# Designing a minibinder for the PD(D/E)XK endonuclease domain-containing protein from Paracoccaceae

Target sequence: MPVQMPLANLTLPPVALHDAAAVSALWSFPDLDTGTLCHHAKILGEAGERFVDSILLRFGMLPLALPEHSSADRLVLHPCAVLKLQVKTATAQRGGGWHFNISKGYNHSPGGVGPYAASDFDLLALVVLPENVVRFSRDRRSSQRIMRSEIAGLRADPRASLEEAMLALGLAAPAPPDNGLAALEGPALIP

Starting minibinder: SRSPDDPVPLKEVRELLRKKLNSPDSPYPYPEKIIDRAIEVLKEEFGLDDEDIVIRARYIRGLN

Predicted structure:
Amino acid sequence: MPVQMPLANLTLPPVALHDAAAVSALWSFPDLDTGTLCHHAKILGEAGERFVDSILLRFGMLPLALPEHSSADRLVLHPCAVLKLQVKTATAQRGGGWHFNISKGYNHSPGGVGPYAASDFDLLALVVLPENVVRFSRDRRSSQRIMRSEIAGLRADPRASLEEAMLALGLAAPAPPDNGLAALEGPALIP
Amino acid sequence: SRSPDDPVPLKEVRELLRKKLNSPDSPYPYPEKIIDRAIEVLKEEFGLDDEDIVIRARYIRGLN
């Protein structure tokens, strides 16, 4: 005679709130400790890259993503040039500002953190992610900083540093044609 | 995917990028030489093939 167990007590355990909170580890950003910010530095760096994409698109410059491990993060289309863009993102304040290391360390070299060569990128974007600002430049120095005193200006006019960097590259500031409809009708749109 | 019998994948990649870059909502008409230069850099410096470029061109509007 087989013995069958009764099916009483099919109560499911409650969902643990700790598991839901762990999924939201970044929910309180930017109000997180340095350990949490460092642990999630990769995804926060990707957030900084997408923030820069948003800025460039507002000014009519198309950023194309490059493969992981590339010496630049984006290929940026300007009407007169194709630009390589490197993005560095800071999330924790130090010493009255935010620090940026402009070096490549995981270029398939186990022993190497080294400087970027001039050919690695044309344009640098430094993102202070907690403040939602970016500073563009051509500066390849390995240690750079954005001071808190710069934040209000960067927020008020994100185009200014981009325009300065492009002029230093010998590019005219991007401006729309006098008539966008004429440009769409003109020969410039015929391949 | 690439057709082995059709050596004009550059033309198809060019046309897709042109459509994305020079849509009616684009603030600039990009010259063909800039489109060609972008494809050249993507292939020669960054090792992308035509399929990779097509995938990226299809995600331009989504920024994914």
């Amino acid at each position: 005679m087989p013995v069958q167990m009764p099916l009483a007590n099919l109560t499911l355990p409650p969902v643990a709130l700790h598991d839901a909170a762990a999924v939201s580890a970044l929910w309180s950003f930017p109000d997180l400790d340095t350990g949490t910010l460092c642990h999630h530095a990769k995804i926060l760096g990707e957030a900084g890259e997408r923030f820069v994409d948003s800025i460039l698109l507002r000014f009519g410059m198309l950023p194309l993503a490059l493969p992981e491990h590339s010496s630049a993060d984006r290929l940026v289309l300007h009407p007169c040039a194709v630009l390589k863009l490197q993005v560095k993102t800071a999330t924790a304040q130090r010493g009255g500002g935010w620090h940026f290391n402009i070096s490549k360390g995981y270029n398939h070299s186990p022993g190497g953190v080294g400087p970027y060569a001039a050919s690695d990128f044309d344009l640098l974007a430094l993102v202070v992610l907690p403040e939602n600002v970016v500073r563009f430049s051509r500066d390849r120095r390995s240690s750079q900083r954005i001071m808190r005193s710069e934040i209000a200006g960067l927020r008020a006019d994100p185009r200014a540093s981009l325009e300065e960097a492009m002029l230093a590259l010998g590019l005219a500031a991007p401006a729309p044609p006098d008539n966008g409809l004429a440009a769409l009708e003109g020969p410039a749109l015929i391949p | 995917s690439r057709s082995p019998d059709d050596p004009v994948p550059l033309k198809e990649v060019r046309e897709l990028l042109r459509k994305k870059l020079n849509s009616p909502d684009s603030p600039y008409p990009y010259p063909e030489k800039i489109i060609d230069r972008a494809i050249e850099v993507l292939k020669e410096e960054f090792g992308l093939d035509d399929e990779d470029i097509v995938i990226r061109a299809r995600y331009i509007r989504g920024l994914n």

None of these designs has been made or tested in a laboratory: the structures are computed, and so are the effects on binding.

## 1. Y30D and R37Y

In the starting design, the binder's Tyr30 sits in a loop. Its side chain hydrogen-bonds to the backbone of the target's Gly60 and Leu77, and it packs against Leu77, His78 and Pro79. Arg37, on the binder's second helix, lies against the target's Val82. This design replaces the tyrosine with a short, charged aspartate and the arginine with tyrosine.

Together, Y30D and R37Y are predicted to render the binder less potent at binding the target than the baseline, which stays as it was. The model gives no trustworthy placement for this variant, so its new contacts can't be read. Asp30 has no aromatic ring to cover the target's Leu77 and Pro79, which may be part of the cost, but the two substitutions are not separated.

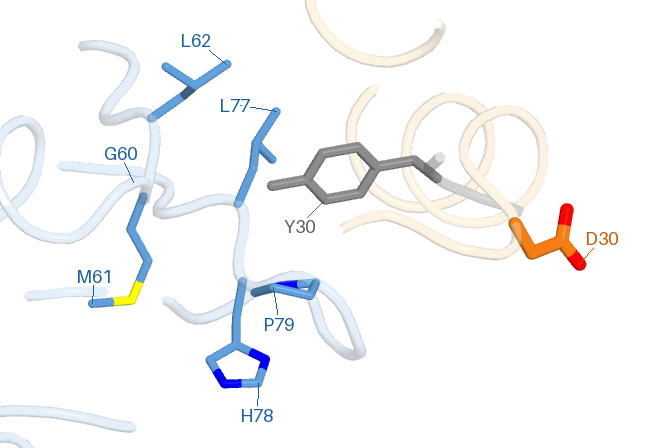
Close-up of Y30D, with the old side chain in gray, the new one in orange and the target's residues, including Gly60, Leu77, His78 and Pro79, in blue. These views use one predicted model apiece and draw its polar contacts as dashes; the text counts only contacts that most of the models share.

## 2. I53Q and G62N

Neither of the binder residues changed here has a steady contact with the target. Ile53 is in a loop, and Gly62 is on the third helix, near the end of the chain. The substitutions put a polar glutamine at 53 and an asparagine at 62.

I53Q and G62N in the binder, when compared with the baseline, are predicted to produce much tighter binding, and both carry forward into a new baseline. Gln53 still touches nothing steadily. The side chain of Asn62 hydrogen-bonds to the backbone of the target's Pro63, something glycine has no side chain to do. That bond plausibly helps, though the whole binder also shifts: Lys20 now packs on the target's Leu62, Ala38 on Leu77 and Glu45 on Leu66, while Phe46 leaves Ser70 and Lys84. The share owed to each substitution is unknown.

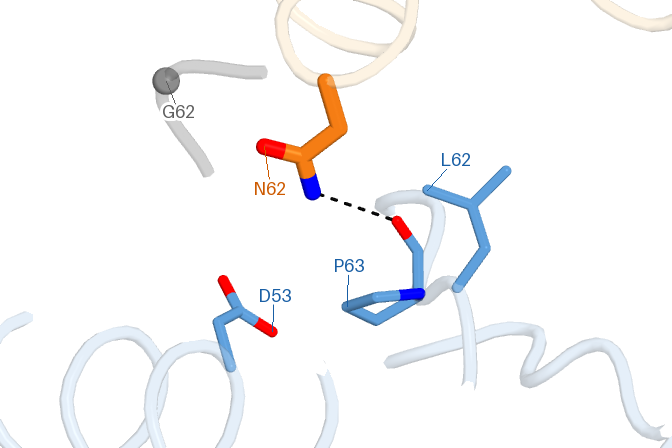
Close-up of G62N, with the old binder laid onto the new pose, near the target's Asp53, Leu62 and Pro63.

## 3. R37F and A38G

These neighbors are on the binder's second helix. Arg37 packs on the target's Val82, and Ala38 packs on Leu77. The design swaps a long charged side chain for an aromatic one, and trims alanine to glycine.

The pair is worth a look, because it isn't predicted to move binding to the target noticeably. The baseline is kept. Phe37 still covers the target's Val82, while Gly38 makes only faint contact with Leu75, Leu77 and Val82. The binder's Leu17 picks up Leu77 and Val41 picks up Val82, but Lys20 lets go of Leu62. The gains and losses may roughly cancel.

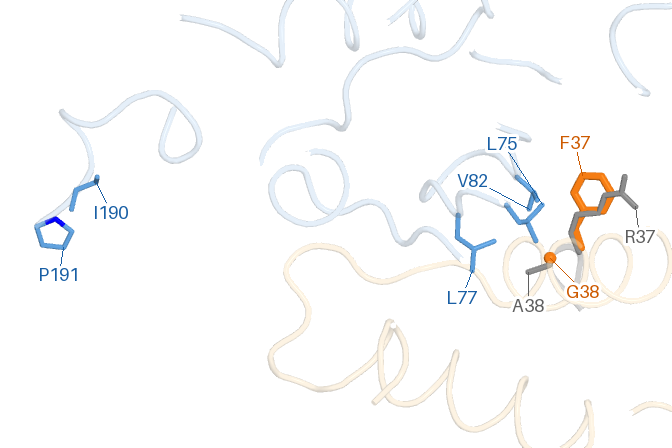
Close-up of R37F and A38G beside the target's Leu75, Leu77 and Val82.

## 4. V41P and N62L

Val41, in the middle of the binder's second helix, packs on the target's Leu75. Asn62 holds the backbone of the target's Pro63 through its side chain. The substitutions are a proline at 41 and a greasy leucine at 62.

V41P and N62L are predicted to render the binder far less potent at binding the target than the baseline, which remains in place. Pro41 touches both Leu75 and Val82, and Leu62 packs on the target's Ala65, but the Asn62 hydrogen bond is gone. The binder also shifts, and Tyr30 loses its hydrogen bonds to Gly60 and Leu77. Proline fits poorly inside a helix, which could explain much of the damage, though the loss of Asn62 may add to it.

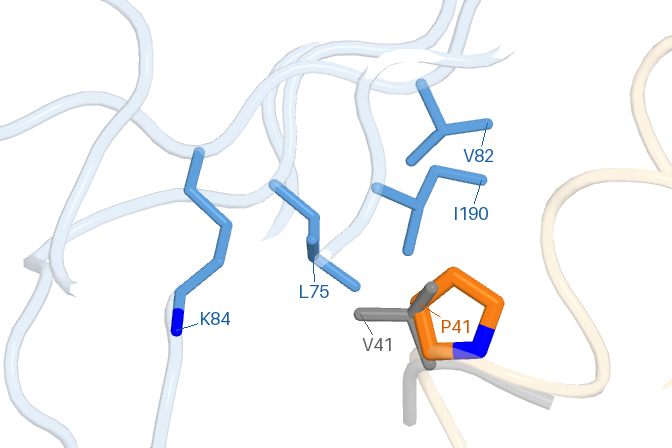
Close-up of V41P near the target's Leu75, Val82 and Lys84.

## 5. L17I and Y30F

Leu17, on the binder's first helix, only grazes the target's Leu62, Leu64 and Leu77. Tyr30 has the same role as before, with hydrogen bonds to the backbone of Gly60 and Leu77 and packing on Leu77, His78 and Pro79. Y30F removes only the hydroxyl group, and L17I reshapes a side chain of the same size.

L17I and Y30F in the binder, when compared with the baseline, are predicted to produce roughly equivalent binding, so neither is adopted. Phe30 loses both hydrogen bonds but keeps all the packing, and Ile17 now packs on the target's Leu64. The aromatic ring may matter more at position 30 than the hydroxyl, unless the new contact at 17 hides a cost.

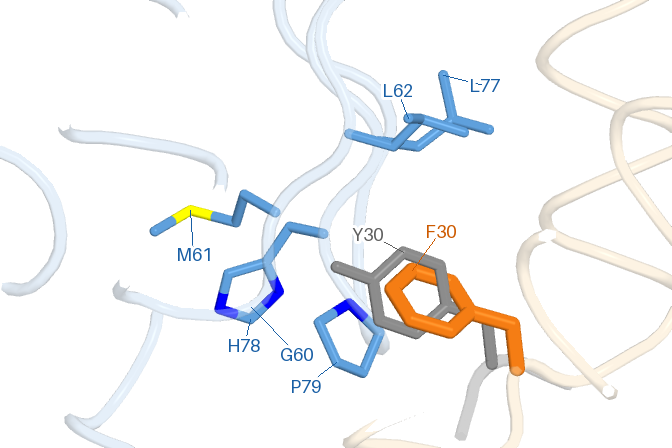
Close-up of Y30F against the target's Gly60, Leu77, His78 and Pro79.

## 6. K20R and E45D

Lys20 packs on the target's Leu62 from the binder's first helix. Glu45, on the second, does several jobs: it packs on the target's Leu66, forms a salt bridge with Lys84, hydrogen-bonds to Ser70, and bonds to His69 through its own backbone. Both substitutions preserve charge, and E45D shortens the side chain.

The pair is worth a look, because it is predicted to impair binding to the target severely. The baseline stands. Arg20 keeps Leu62 and Asp45 keeps the salt bridge, but the other Glu45 contacts disappear. So do the packing and backbone pairing between the binder's Tyr59 and the target's Ala65. Aspartate's shorter reach is a likely contributor, though K20R can't be excluded.

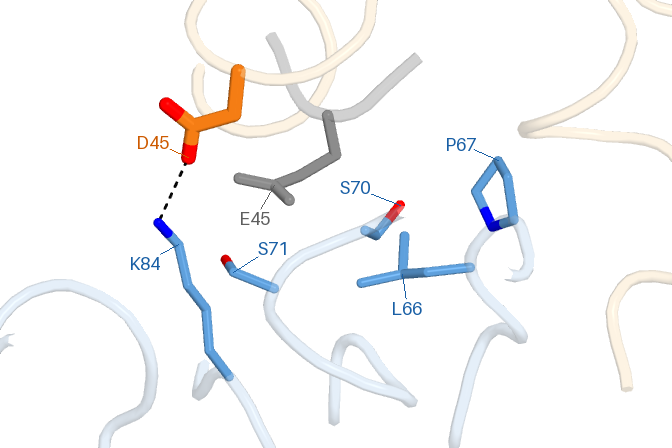
Close-up of E45D near the target's Leu66, Ser70 and Lys84.

## 7. I34S and R61E

Ile34, on the binder's second helix, packs against the target's Pro79, Cys80 and Ala81. Arg61, on the third, sits close to the target's Arg50, a residue of like charge. The design puts a small polar serine at 34 and reverses the charge at 61.

I34S and R61E are predicted to render the binder less potent at binding the target than the baseline, which is retained. Ser34 gains a hydrogen bond to the backbone of Pro79 but loses the greasy packing, and Glu61 finds no steady partner. Losing hydrophobic cover at 34 is a reasonable suspect.

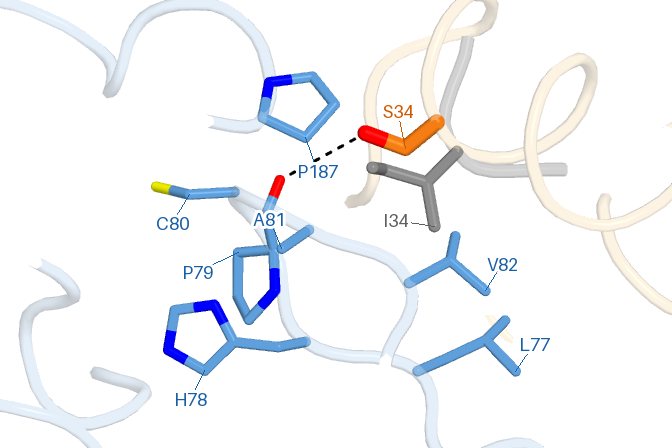
Close-up of I34S beside the target's Pro79, Cys80 and Ala81.

## 8. R37D and A38V

Positions 37 and 38 return with different side chains. Arg37 covers the target's Val82, and Ala38 packs on Leu77. Here the arginine becomes a negatively charged aspartate, and the alanine grows into valine.

R37D and A38V in the binder, when compared with the baseline, are predicted to produce far looser binding, and neither is kept. Asp37 and Val38 both rest on the target's Val82, but the binder shifts: Leu42 leaves Leu75, and Tyr30 loses its bond to Gly60. Valine's extra bulk may crowd the helix against the target, but the charge change at 37 is an equally open explanation.

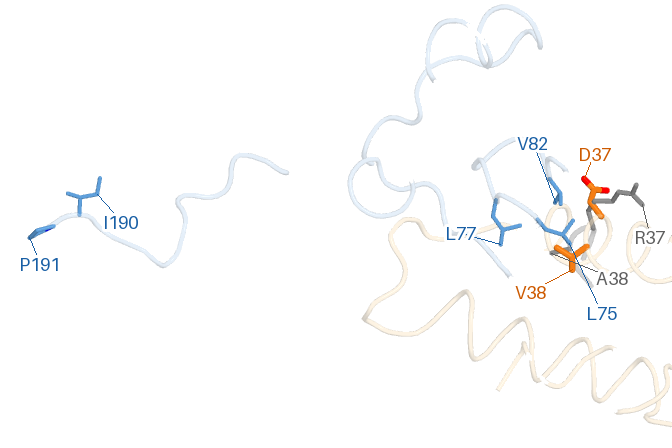
Close-up of R37D and A38V near the target's Leu75, Leu77 and Val82.

## 9. I34A and L63Y

Ile34 still packs on the target's Pro79, Cys80 and Ala81. Leu63, near the end of the binder's third helix, packs on Leu64. The design cuts isoleucine back to alanine and exchanges leucine for a larger aromatic residue.

The pair is worth a look, because it is predicted to impair binding to the target. The baseline is unchanged. Ala34 merely brushes Pro79 and Val82, whereas Tyr63 still packs on Leu64. The smaller side chain at 34 probably leaves the target's surface less well covered.

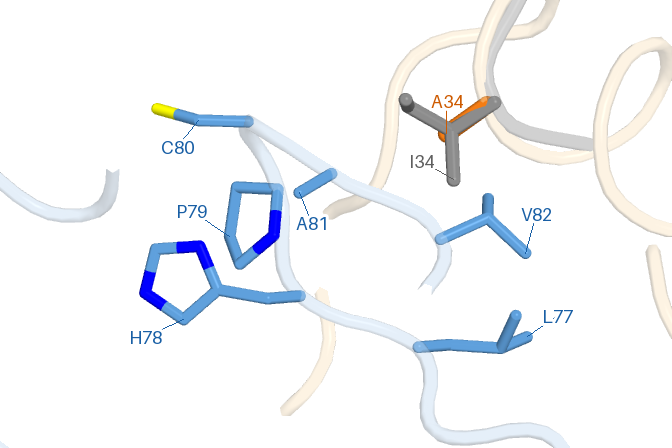
Close-up of I34A beside the target's Pro79, Cys80 and Ala81.

## 10. L17W and I34V

Leu17 makes only slight contact with the target's Leu62, Leu64 and Leu77, while Ile34 packs on Pro79, Cys80 and Ala81. L17W brings in a much larger aromatic side chain, and I34V removes a single carbon.

L17W and I34V are predicted to render the binder far less potent at binding the target than the baseline, which continues. Trp17 packs on Leu64 and Leu77, but Val34 retains only Cys80. Elsewhere, the binder's Leu21 loses Leu62 and Phe46 loses Leu66. Tryptophan's bulk may push neighbors out of place, with the trimmed residue at 34 adding to the loss.

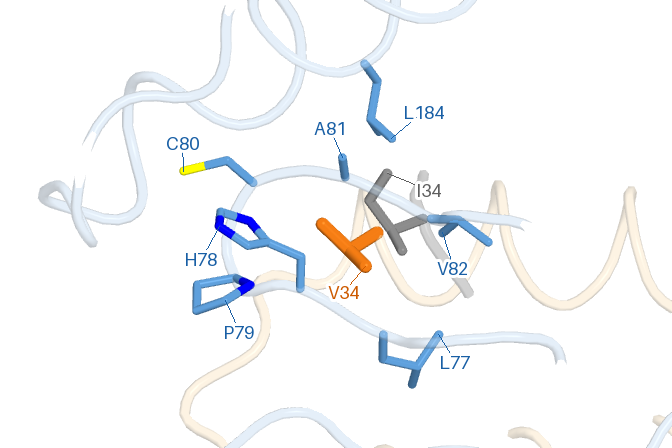
Close-up of I34V near the target's Pro79, Cys80 and Ala81.

## 11. S23G and D49E

Ser23 and Asp49 are both in binder loops, and neither has a steady contact with the target. One substitution removes a small polar side chain, and the other lengthens an acidic one without changing its charge.

S23G and D49E in the binder, when compared with the baseline, are predicted to produce tighter binding, and both join the new baseline. Neither new residue touches the target steadily, so the contacts don't explain the gain.

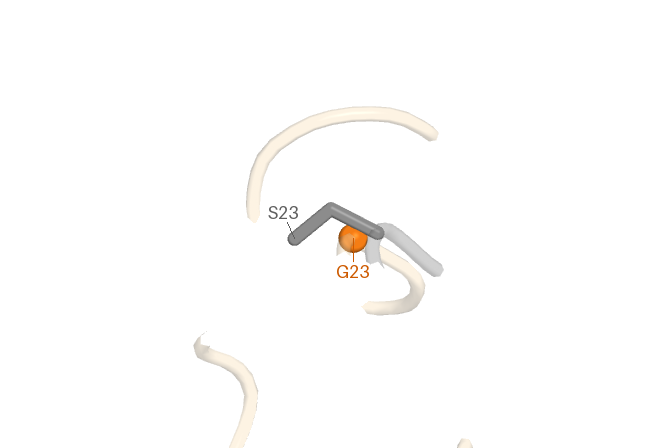
Close-up of S23G, where no target residue is near enough to be drawn.

## 12. L21I and A38F

Leu21, on the binder's first helix, packs on the target's Leu62, and Ala38 packs on Leu77. L21I changes the shape of a greasy side chain, while A38F replaces a very small one with a large ring.

The pair is worth a look, because it is predicted to impair binding to the target severely. The baseline is not replaced. Phe38 reaches Leu64, Leu75, Leu77 and Val82, yet Ile21 has no steady contact and Lys20 also loses Leu62. More contact at 38 doesn't rescue the design, perhaps because the large ring displaces the first helix.

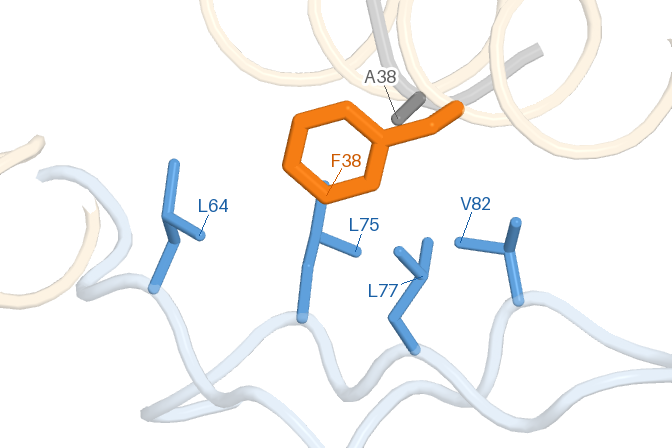
Close-up of A38F among the target's Leu64, Leu75, Leu77 and Val82.

## 13. E45R and Y59F

Glu45 packs on the target's Leu66, hydrogen-bonds to Ser70 and pairs with the positively charged Lys84. Tyr59 pairs backbone to backbone with Ala65 and packs on Ala65, Leu66 and Pro67. E45R reverses a charge, and Y59F removes a hydroxyl.

E45R and Y59F are predicted to render the binder far less potent at binding the target than the baseline, which holds. The variant has no reliable modelled placement, so its contacts stay unknown. Arginine facing Lys84 would set like charges against each other, a plausible cause, though Y59F isn't ruled out.

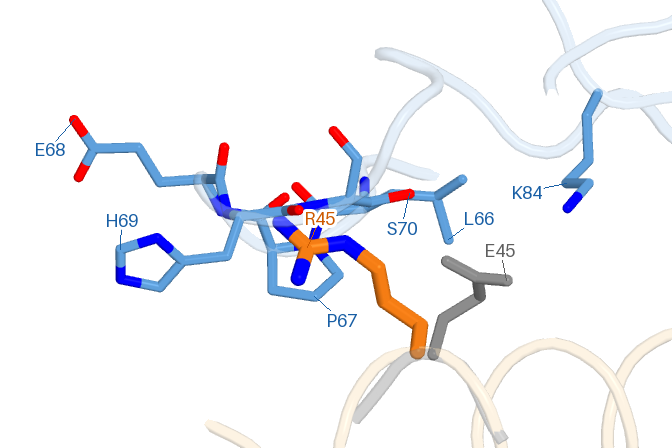
Close-up of E45R, with the variant laid onto the earlier design's pose, near the target's Leu66, Ser70 and Lys84.

## 14. R37N and R61Q

Arg37 packs on the target's Val82 and Ile190, and Arg61 sits near the like-charged Arg50. Both substitutions replace a positive charge with a neutral, polar side chain.

R37N and R61Q in the binder, when compared with the baseline, are predicted to produce about equivalent binding, so the baseline carries on. Asn37 keeps Val82 but not Ile190, Gln61 lightly touches Arg50, and Lys20 loses Leu62. Easing the repulsion at 61 may offset the lost packing.

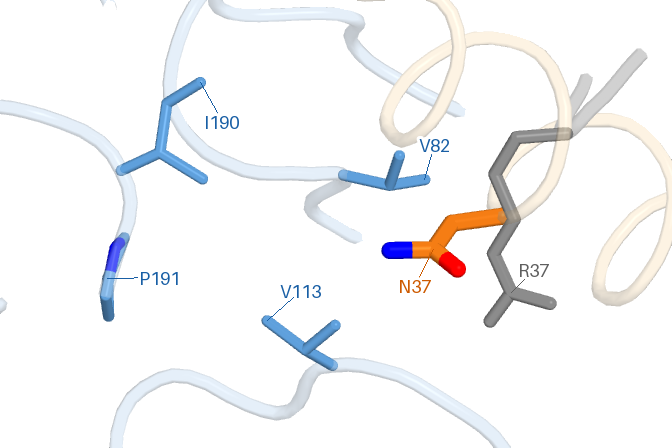
Close-up of R37N near the target's Val82 and Ile190.

## 15. L21P and L63N

Leu21 packs on the target's Leu62, and Leu63 packs on Leu64. The first becomes a proline within the first helix, and the second a polar asparagine.

The pair is worth a look, because it is predicted to impair binding to the target. Neither substitution is kept. Pro21 has no steady contact, and Asn63 barely reaches Leu64. Tyr30 also loses its bond to Leu77, despite new contacts from Leu17, Asn22 and Pro24. Losing greasy side chains opposite two target leucines may well contribute.

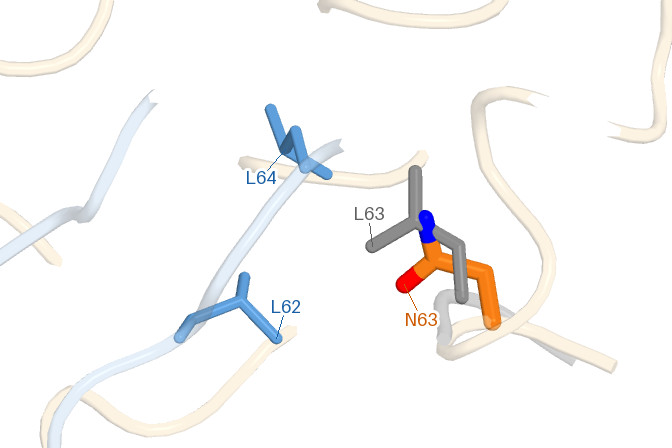
Close-up of L63N near the target's Leu62 and Leu64.

## The final design

The best design overall is the baseline set by S23G and D49E, which also carries I53Q and G62N. It is predicted to bind far better than the starting design.

Final minibinder: SRSPDDPVPLKEVRELLRKKLNGPDSPYPYPEKIIDRAIEVLKEEFGLEDEDQVIRARYIRNLN

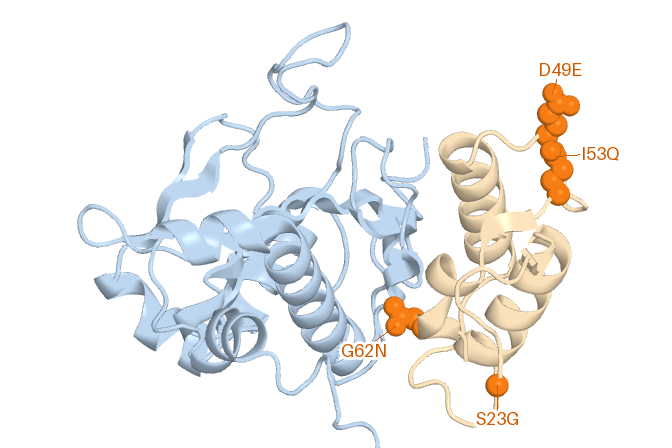
The whole final complex, with the target in pale blue, the binder in pale orange and the side chains that differ from the start as orange spheres.

## What this target wants from a binder

The predictions favor a greasy second helix on the binder. Position 34 appears to want isoleucine: serine, alanine and valine all accompany losses, though never alone. Position 38 seems to want something small, since alanine serves well and glycine is tolerated in its pair, while valine and phenylalanine appear only in much weaker designs. Position 37 looks more forgiving, accepting phenylalanine or asparagine in neutral pairs.

At position 30, an aromatic ring suits the target's Leu77, His78 and Pro79, and aspartate is best avoided. At 45, glutamate matches Lys84 and also reaches Ser70; both the shorter aspartate and the reversed charge of arginine coincide with large losses. Leucine at 21 looks worth keeping for the target's Leu62, and asparagine at 62 is favored for its bond to the backbone of Pro63.

Prolines within the helices are a poor bet. Extra contacts alone are a weak guide too, as the designs with Trp17 and Phe38 suggest. Finally, the gain from S23G and D49E is a reminder that residues away from the interface can matter to a prediction for reasons the contacts don't reveal.